# Fitting a nanobody to ribonuclease VapC

How do you grip a surface that is part oil and part salt? Our site on ribonuclease VapC, from Betaproteobacteria, mixes aromatic rings and leucines with acidic and basic side chains across helices and loops. A binder has to displace water from all that it covers and offer something in return. Every structure and binding outcome here is a prediction from modeled complexes, not a measurement.

Here is the target: MIAVDSSVWIDYFRGRATPHTQTLDALLDDSANELVLLDLVLMEVLRGFVHDREQRLARQRLRALPIATAGGEAVALRAADIYREQRRRGVTVRSPIDLMVAAWCVEHGCALLHGDRDFDGIEGLHAWPH

And here is the starting nanobody: EVQLLESGGGLVQPGGSLRLSCAASGRLSGFFALAWFRQAPGKERELVSEITIRRRINYADSVKGRFTISRDNSKNTLYLQMNSLKPEDTAVYYCNAEGYSDFDEVDYWGQGTLVTVSS

Co-folded model of the target and the binder:
């Protein structure tokens, strides 16, 4: 099971060709891998659309993916632990959404496709290769 | 940017078959939808069939069971196999790819290929 971070989706909707968006391209073309979209990621991606028509089209297409709720007590507690552990290592994860995404992936044994160094070194978090 | 070029149209008798091809100048991967549309004289353009993300396929009710959409990524080509053709299928057929740039929907369209079904 693979989750995709907001920054990868945002680069995809910008039309950027990066190793991470090329990996996402392949995952979108293939049904063999379980691809999941977190609700917080959905919100971050959709808020980037300026025009209603384009946002509705993107939303319609993205709803073909399984969408999971990222929140809840267990994930929130894990997210807080991740913040504190990273701080002890000298890293400040500034985005609450990044913490929740990482925590959800750890709690569910889900790989994460990302391009953000803030995810580096989080115990139990597996980066999807690119 | 992707350029799309349709081929395979022509004149065919009712009950006949044609295979349309759409050659792409770039990769067909990563689009949210690859589709065939058609436009009959005096009518609005209508969706015939599409392949969406995760290889989901949809057909217009009027062509279900008669038409088959497929793609070959190694050849960067989208196909439409049209069987049991009817006069009502007479139209210009267009290849389409739906993508995004700068959070704007972008549609890539071919120039179309004419299919005529008549006795």
């Amino acid at each position: 099971m693979i989750a995709v971070d907001s920054s990868v989706w945002i680069d995809y909707f910008r039309g950027r060709a990066t190793p991470h968006t090329q990996t996402l391209d392949a995952l979108l073309d293939d049904s063999a891998n379980e691809l999941v979209l977190l609700d917080l990621v959905l919100m971050e991606v959709l808020r980037g659309f300026v025009h209603d028509r384009e946002q509705r089209l993107a939303r319609q297409r993205l709803r073909a993916l399984p969408i999971a709720t990222a929140g809840g007590e267990a994930v929130a507690l894990r997210a807080a632990d991740i913040y504190r552990e990273q701080r002890r290592r000298g890293v400040t994860v500034r985005s609450p959404i990044d913490l929740m995404v990482a925590a959800w992936c750890v709690e569910h044994g889900c790989a994460l496709l990302h391009g953000d160094r803030d995810f580096d070194g989080i115990e139990g978090l597996h980066a999807w290769p690119h | 940017e992707v350029q799309l070029l349709e081929s395979g149209g022509g004149l065919v008798q009712p009950g006949g078959s044609l295979r349309l091809s759409c050659a792409a100048s770039g990769r067909l991967s990563g689009f949210f939808a690859l589709a065939w549309f058609r436009q009959a004289p005096g009518k609005e353009r209508e969706l015939v069939s599409e392949i969406t993300i995760r290889r989901r396929i949809n057909y217009a009710d009027s062509v279900k069971g008669r038409f088959t959409i497929s793609r070959d990524n190694s050849k960067n080509t989208l196909y439409l196999q049209m069987n049991s053709l009817k006069p009502e299928d007479t139209a210009v057929y267009y290849c389409n790819a739906e993508g995004y740039s700068d959070f704007d929907e972008v549609d890539y369209w071919g120039q179309g290929t004419l299919v005529t079904v008549s006795s």

Numbering runs sequentially along each chain, without an antibody scheme. A script chooses the substitutions, and each variant is built on and compared with the incumbent, our best design so far.

## 1. S101I/F103G

We begin in the binder's CDR3 loop. Ser101 only grazes the target, while Phe103 lies against target Ile10, Phe13, Arg14, Gly48 and Phe49 and shares a backbone hydrogen bond with Phe13.

The way I read the prediction, S101I/F103G is a large loss for binding. No reliable pose emerges, so we have no new contacts to inspect. I suspect the missing ring, since glycine offers nothing to bury, but isoleucine may contribute.

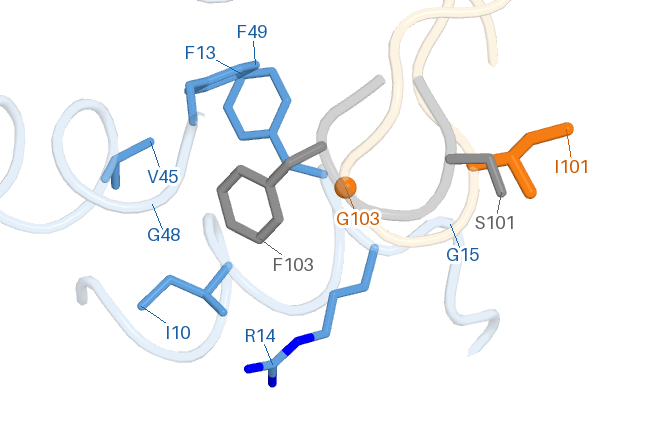
S101I/F103G laid onto the incumbent's pose near target Phe13 and Phe49, with old side chains gray, new ones orange and target residues blue. Dashes in these pictures mark polar contacts in a single prediction; the discussion ignores those that don't recur across predictions.

## 2. Y100F/D102S

Binder Tyr100 touches target Phe13, Phe49 and Ala58, and hydrogen-bonds to the Ala58 backbone. Binder Asp102 pairs its backbone with those of target Phe13 and Arg14.

Carrying Y100F/D102S, the binder is predicted to be far weaker than the incumbent. Its placement is uncertain, so contacts cannot tell us why. Possibly the aspartate side chain helps shape the loop for that backbone pairing.

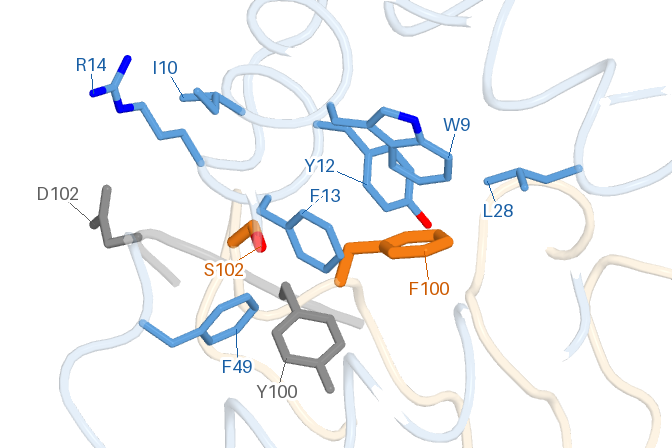
Y100F/D102S laid onto the incumbent's pose near target Phe13, Arg14 and Phe49.

## 3. Y100F/E105Q

Tyr100 again gives up its hydroxyl near target Ala58. This time it changes along with binder Glu105, which forms a salt bridge with target Arg53 but sits close to the like charge of target Glu54.

Our model estimates that Y100F/E105Q boosts binding, making this the incumbent. Phe100 keeps the ring's neighbors and adds target Glu54 and Leu57. Gln105 touches those same additions and hydrogen-bonds to Arg53. Relief of repulsion and better packing could both contribute. Since phenylalanine is acceptable here, D102S becomes the likelier culprit in variant 2.

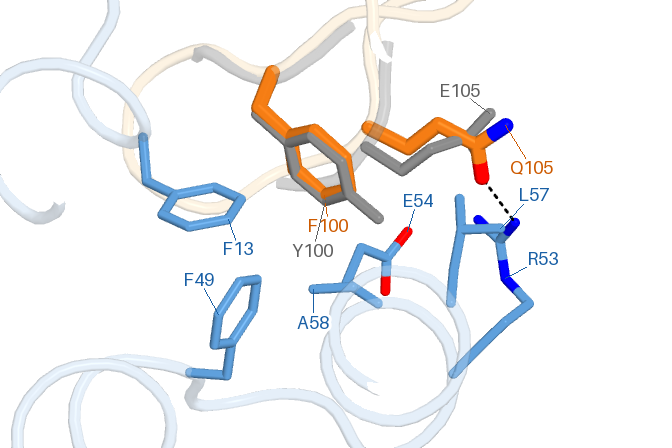
Y100F/E105Q with target Phe13, Phe49, Arg53, Glu54 and Leu57.

## 4. F100I/D102E

Binder Phe100, resting among target Phe13, Phe49, Glu54, Leu57 and Ala58, becomes a branched aliphatic residue. Binder Asp102, backbone-paired with target Phe13 and Arg14, grows by a methylene.

The computed verdict on F100I/D102E is a severely impaired binder, with no dependable pose. Isoleucine may fit poorly where a flat ring sits, or the loop may need aspartate specifically. We cannot separate these possibilities.

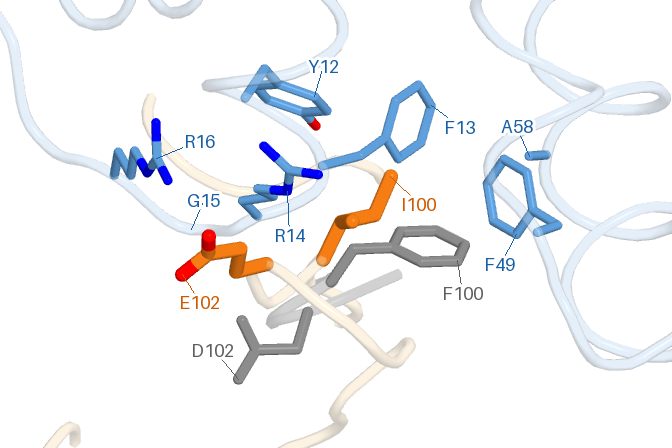
F100I/D102E laid onto the incumbent's pose near target Phe13, Arg14, Phe49 and Ala58.

## 5. G30F/F100Y

Binder Gly30, in CDR1, hydrogen-bonds through its backbone to target Tyr12 and Asp29. It gains a ring, while binder Phe100, beside target Glu54 and Leu57, regains its hydroxyl.

Our calculations indicate that G30F/F100Y strongly disfavors complex formation. Phe30 reaches target Tyr12, Ala17, Thr21, Gln22 and Asp25, with its backbone now bonding to Asp25. Tyr100 recovers the bond to target Ala58 but leaves Glu54 and Leu57. That lost packing, or strain from replacing glycine, may outweigh the added contacts.

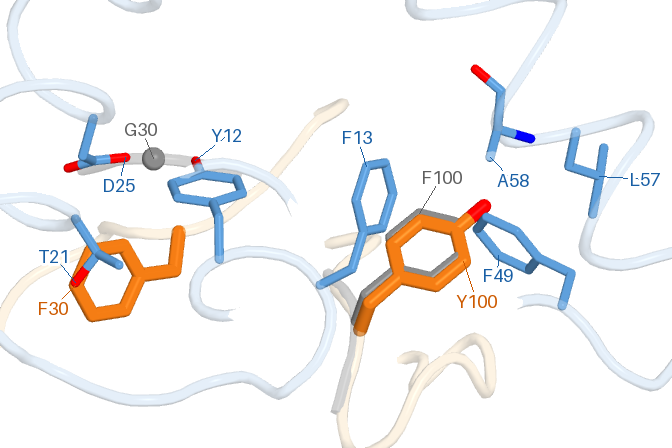
G30F/F100Y with target Tyr12, Phe13, Asp25, Phe49 and Ala58.

## 6. T52V/I53L

Now look at the binder's CDR2, where Thr52 leans on target Arg61 and Ile53 meets target Leu28 and Ala64.

As I see it, T52V/I53L is a predicted gain for binding, and we carry it forward. Val52 adds contact with Ala64, and Leu53 extends to target Trp9, Leu62 and Leu65. Next door, binder Arg54 gains a hydrogen bond to target Tyr12 and a salt bridge to Asp25. Swapping a hydroxyl for a methyl and moving a branch point together seem to suit this largely nonpolar patch.

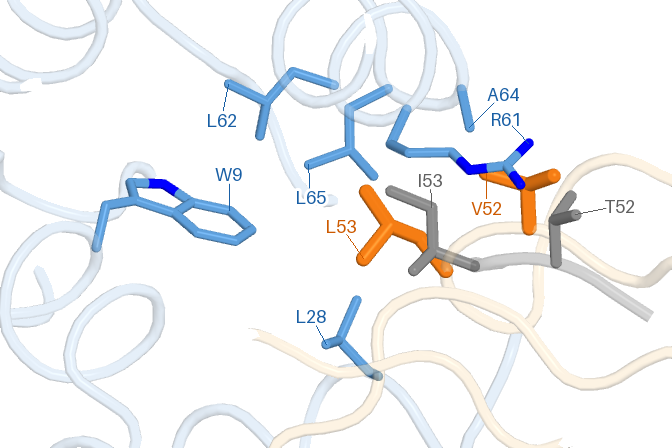
T52V/I53L with target Trp9, Leu28, Arg61, Leu62, Ala64 and Leu65.

## 7. F100H/F103G

The binder's Phe100 and Phe103 both press against target Phe13 and Phe49. One becomes a smaller, polar ring, and the other loses its side chain.

With F100H/F103G, we expect a much weaker binder than the incumbent. His100 shifts to target Arg14 and Gly15, and Gly103 merely brushes Arg14. Neither engages the target's aromatic pair any longer, which plausibly explains the loss.

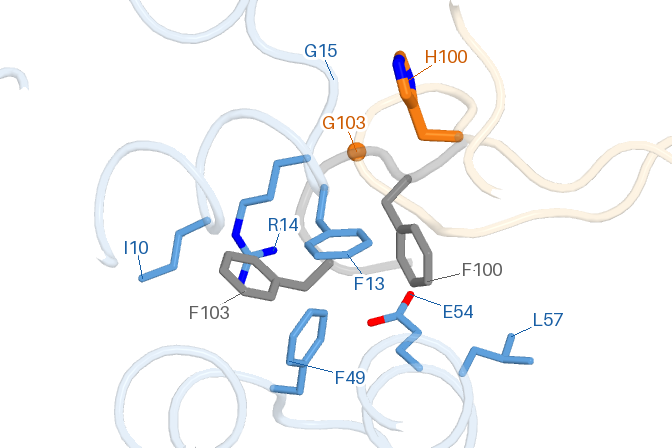
F100H/F103G with target Phe13, Arg14, Gly15 and Phe49.

## 8. V52G/D104F

Binder Val52 contacts target Arg61 and Ala64. Over in CDR3, Asp104 holds its negative charge near target Glu54.

Our model estimates that V52G/D104F sharply diminishes binding. Phe104 finds target His51, but Gly52 makes no lasting contact, and binder Leu53 lets go of target Leu62, Ala64 and Leu65. My inference is that glycine loosens CDR2, costing more than removing the repulsion can repay.

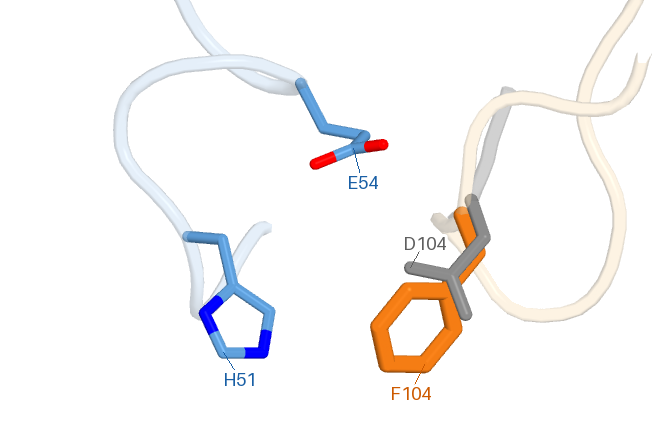
D104F with target His51 and Glu54.

## 9. R56K/D104R

In CDR2, Arg56 touches target Ala64 and hydrogen-bonds to the backbone of target Arg63. It becomes lysine, while binder Asp104, near target Glu54, reverses its charge.

For R56K/D104R, the predicted verdict is an improved binder, and our new incumbent. Lys56 keeps only the Ala64 contact. Arg104 lies against target His51 and forms a salt bridge with Glu54. Turning repulsion into attraction is an appealing explanation, although neither substitution is tested alone.

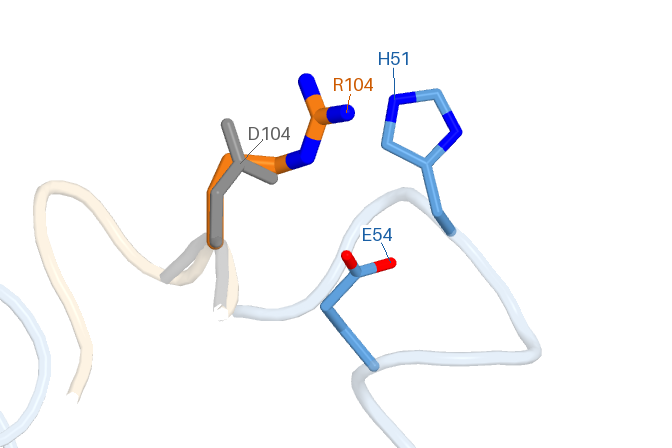
D104R with target His51 and Glu54.

## 10. A33Y/F100Y

Ala33, in the binder's CDR1, scarcely reaches target Arg61, while binder Phe100 spans from target Phe13 and Phe49 to Glu54 and Leu57. Both become tyrosine.

Our calculations indicate that A33Y/F100Y weighs heavily against complex formation. Tyr33 settles on Arg61, but binder Glu50 loses its salt bridge to that arginine. Tyr100 again trades Glu54 and Leu57 for a hydrogen bond to target Ala58. Crowding around Arg61 may compound a poor trade.

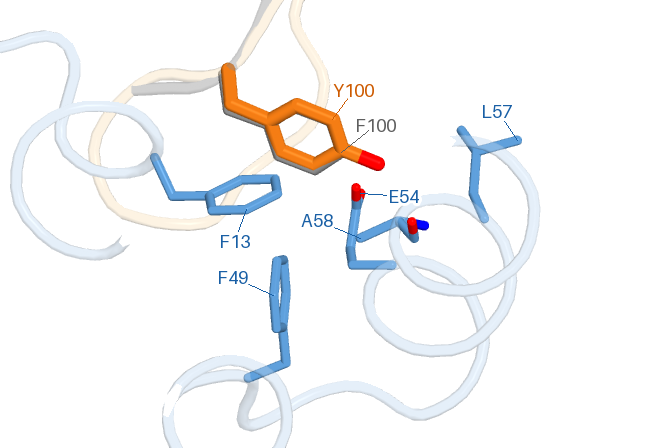
F100Y with target Phe13, Phe49, Glu54, Leu57 and Ala58.

## 11. K56I/F103D

Binder Lys56 rests on target Ala64, and binder Phe103 nestles among target Ile10, Phe13, Arg14, Gly48 and Phe49.

To my eye, the prediction makes K56I/F103D a major loss for binding. The model cannot place this variant with confidence. You might hope aspartate would pair with Arg14, but putting a charge among those nonpolar groups is probably expensive.

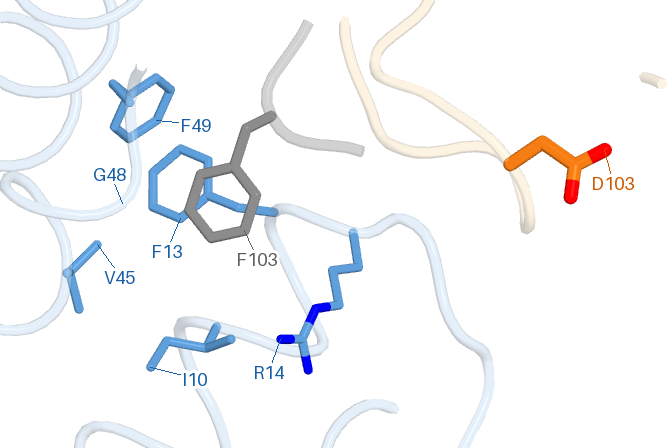
F103D laid onto the incumbent's pose near target Ile10, Phe13, Arg14 and Phe49.

## 12. F32Y/F103R

Phe32, in the binder's CDR1, contacts target Tyr12, Phe13 and Arg61. It gains a hydroxyl, while binder Phe103, on target Ile10, Phe13 and their neighbors, turns positive.

Carrying F32Y/F103R, the nanobody is expected to bind far more weakly than the incumbent. Tyr32 exchanges target Tyr12 for Leu57. Arg103 hydrogen-bonds to the target's Gly48 backbone, but abandons Ile10 and Phe13 and sits beside positively charged Arg14. Binder Asp102 also loses its backbone bond to Phe13. Repulsion and poorer burial probably both matter.

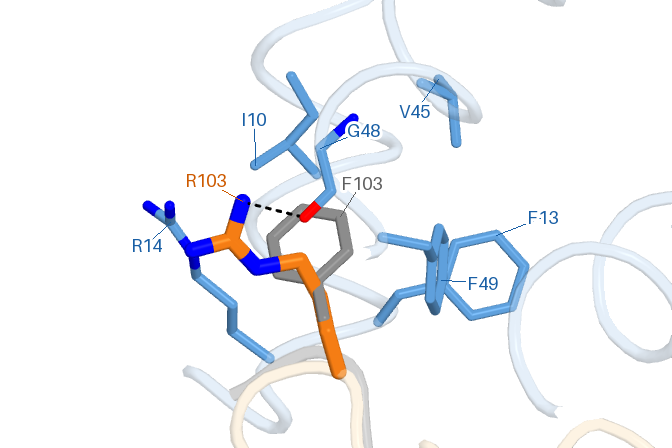
F103R with target Ile10, Phe13, Arg14, Gly48 and Phe49.

## 13. R55F/S101G

In CDR2, Arg55 hydrogen-bonds to the target backbone at Leu27, Leu28 and Asn33. Binder Ser101 skims target Phe13, Arg14 and Gly15.

Our model estimates that R55F/S101G greatly reduces binding. Gly101 remains peripheral, while Phe55 moves to target Ala32, Ala64 and Leu65, and binder Leu53 loses target Trp9. A phenyl ring cannot donate arginine's hydrogen bonds, which may unseat CDR2, though glycine could also slacken CDR3.

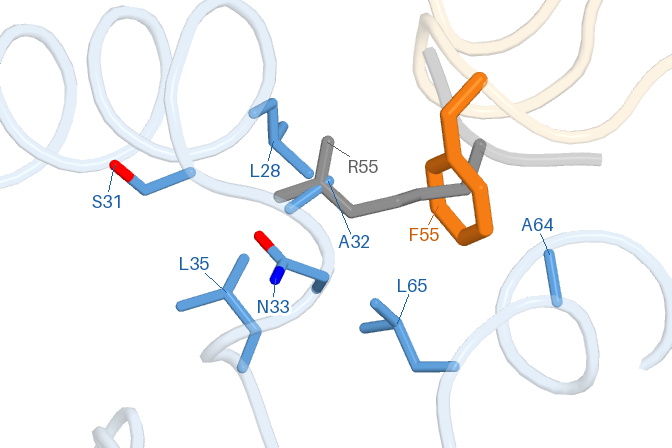
R55F with target Leu28, Ala32, Asn33, Ala64 and Leu65.

## 14. R54K/R104N

Binder Arg54 hydrogen-bonds to target Tyr12 and forms salt bridges with Asp25 and Asp29. Binder Arg104 engages target His51 and Glu54.

The modeled verdict on R54K/R104N is an impaired binder, though less drastically so than in the earlier losses. Lys54 retains target Leu28 and Asp29 but loses Tyr12 and Asp25, and Asn104 hardly reaches its neighbors. Arginine's length and broad, charged tip may be useful at either position or both.

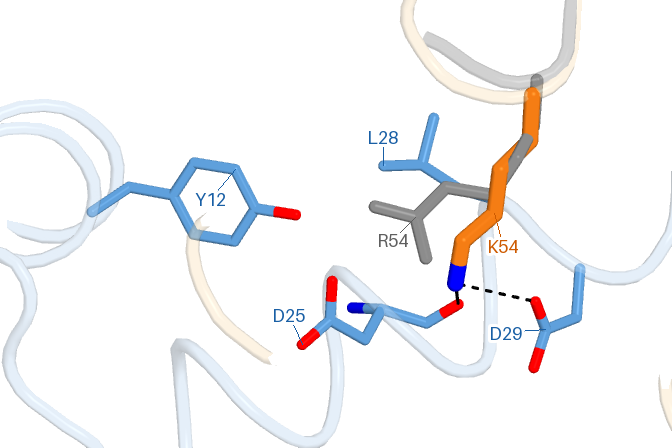
R54K with target Tyr12, Asp25, Leu28 and Asp29.

## 15. L53F/K56Y

Binder Leu53 sits among target Trp9, Leu28, Leu62, Ala64 and Leu65, with binder Lys56 also on Ala64. Both become aromatic.

Our calculations indicate that L53F/K56Y makes complex formation much less favorable. Phe53 gains target Arg61 but loses Trp9 and Ala64, Tyr56 finds no new partner, and binder Arg54 drops its bond to target Tyr12. The patch may suit leucine's shape better than a rigid ring.

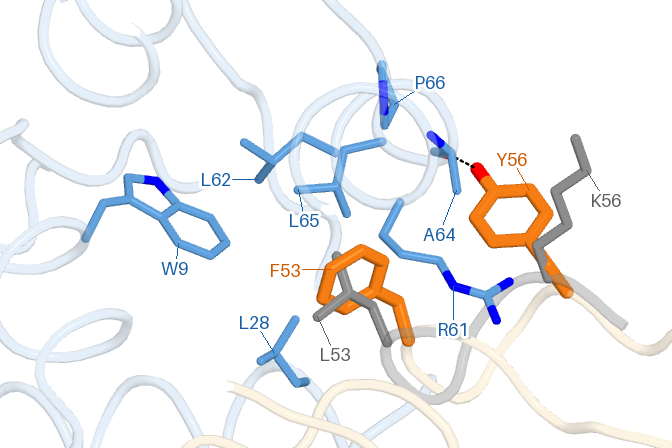
L53F/K56Y with target Trp9, Leu28, Arg61, Leu62, Ala64 and Leu65.

## 16. F32S/F100M

Binder Phe32 covers target Tyr12, Phe13 and Arg61, while binder Phe100 meets target Phe13, Phe49, Glu54, Leu57 and Ala58.

The way I see it, F32S/F100M is a large predicted loss for binding. Ser32 makes only glancing contact, Met100 keeps the ring's neighbors except Ala58, and binder Leu53 slips off target Trp9. The space left at position 32 looks the likelier problem, but methionine's flexibility may also cost something.

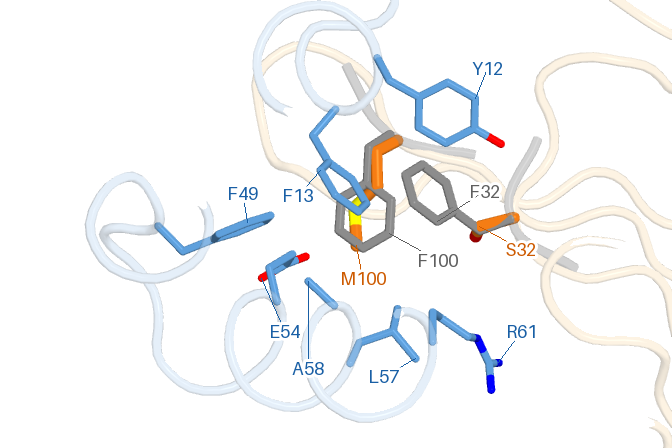
F32S/F100M with target Tyr12, Phe13, Phe49, Ala58 and Arg61.

## What this target wants from a binder

The best design is variant 9, which accumulates T52V/I53L/R56K/Y100F/D104R/E105Q. It is predicted to bind far better than the start, with a confidently modeled interface.

Here is its sequence: EVQLLESGGGLVQPGGSLRLSCAASGRLSGFFALAWFRQAPGKERELVSEIVLRRKINYADSVKGRFTISRDNSKNTLYLQMNSLKPEDTAVYYCNAEGFSDFRQVDYWGQGTLVTVSS

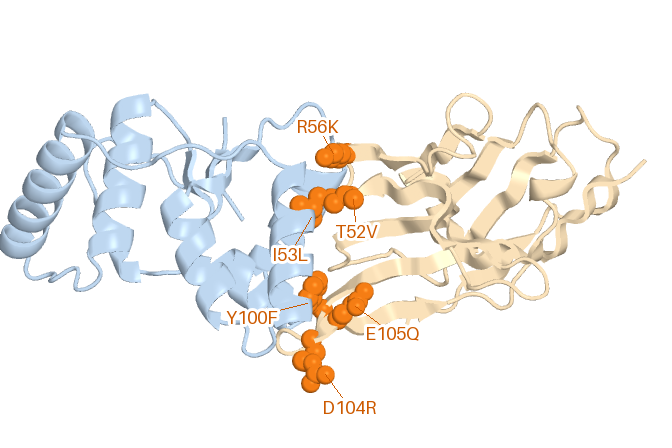
The whole final complex, with the target pale blue, the binder pale orange and side chains that differ from the start as orange spheres.

Because the substitutions come in pairs, preferences at single positions remain inferences. The predictions favor phenylalanines at binder positions 32, 100 and 103, gathered around target Phe13, with the latter two also on Phe49. They favor moderate aliphatic side chains in CDR2: Val52 against target Arg61 and Ala64, and Leu53 reaching Trp9 and the target's leucines.

Around these nonpolar contacts, they favor matched polar groups. That means binder Arg54 for target Asp25 and Asp29, binder Arg55 for the target backbone, and binder Glu50 and Glu98 for target Arg61. Near target Glu54, the binder fares better with a positive residue at 104 and a neutral one at 105, while Asp102 seems worth keeping for the loop's backbone pairing.

The predictions discourage glycine or charge at binder position 103, glycine at 52, alternatives to phenylalanine at 100, and new aromatic bulk at 30, 33, 53 or 55. On this surface, always ask what a new contact displaces.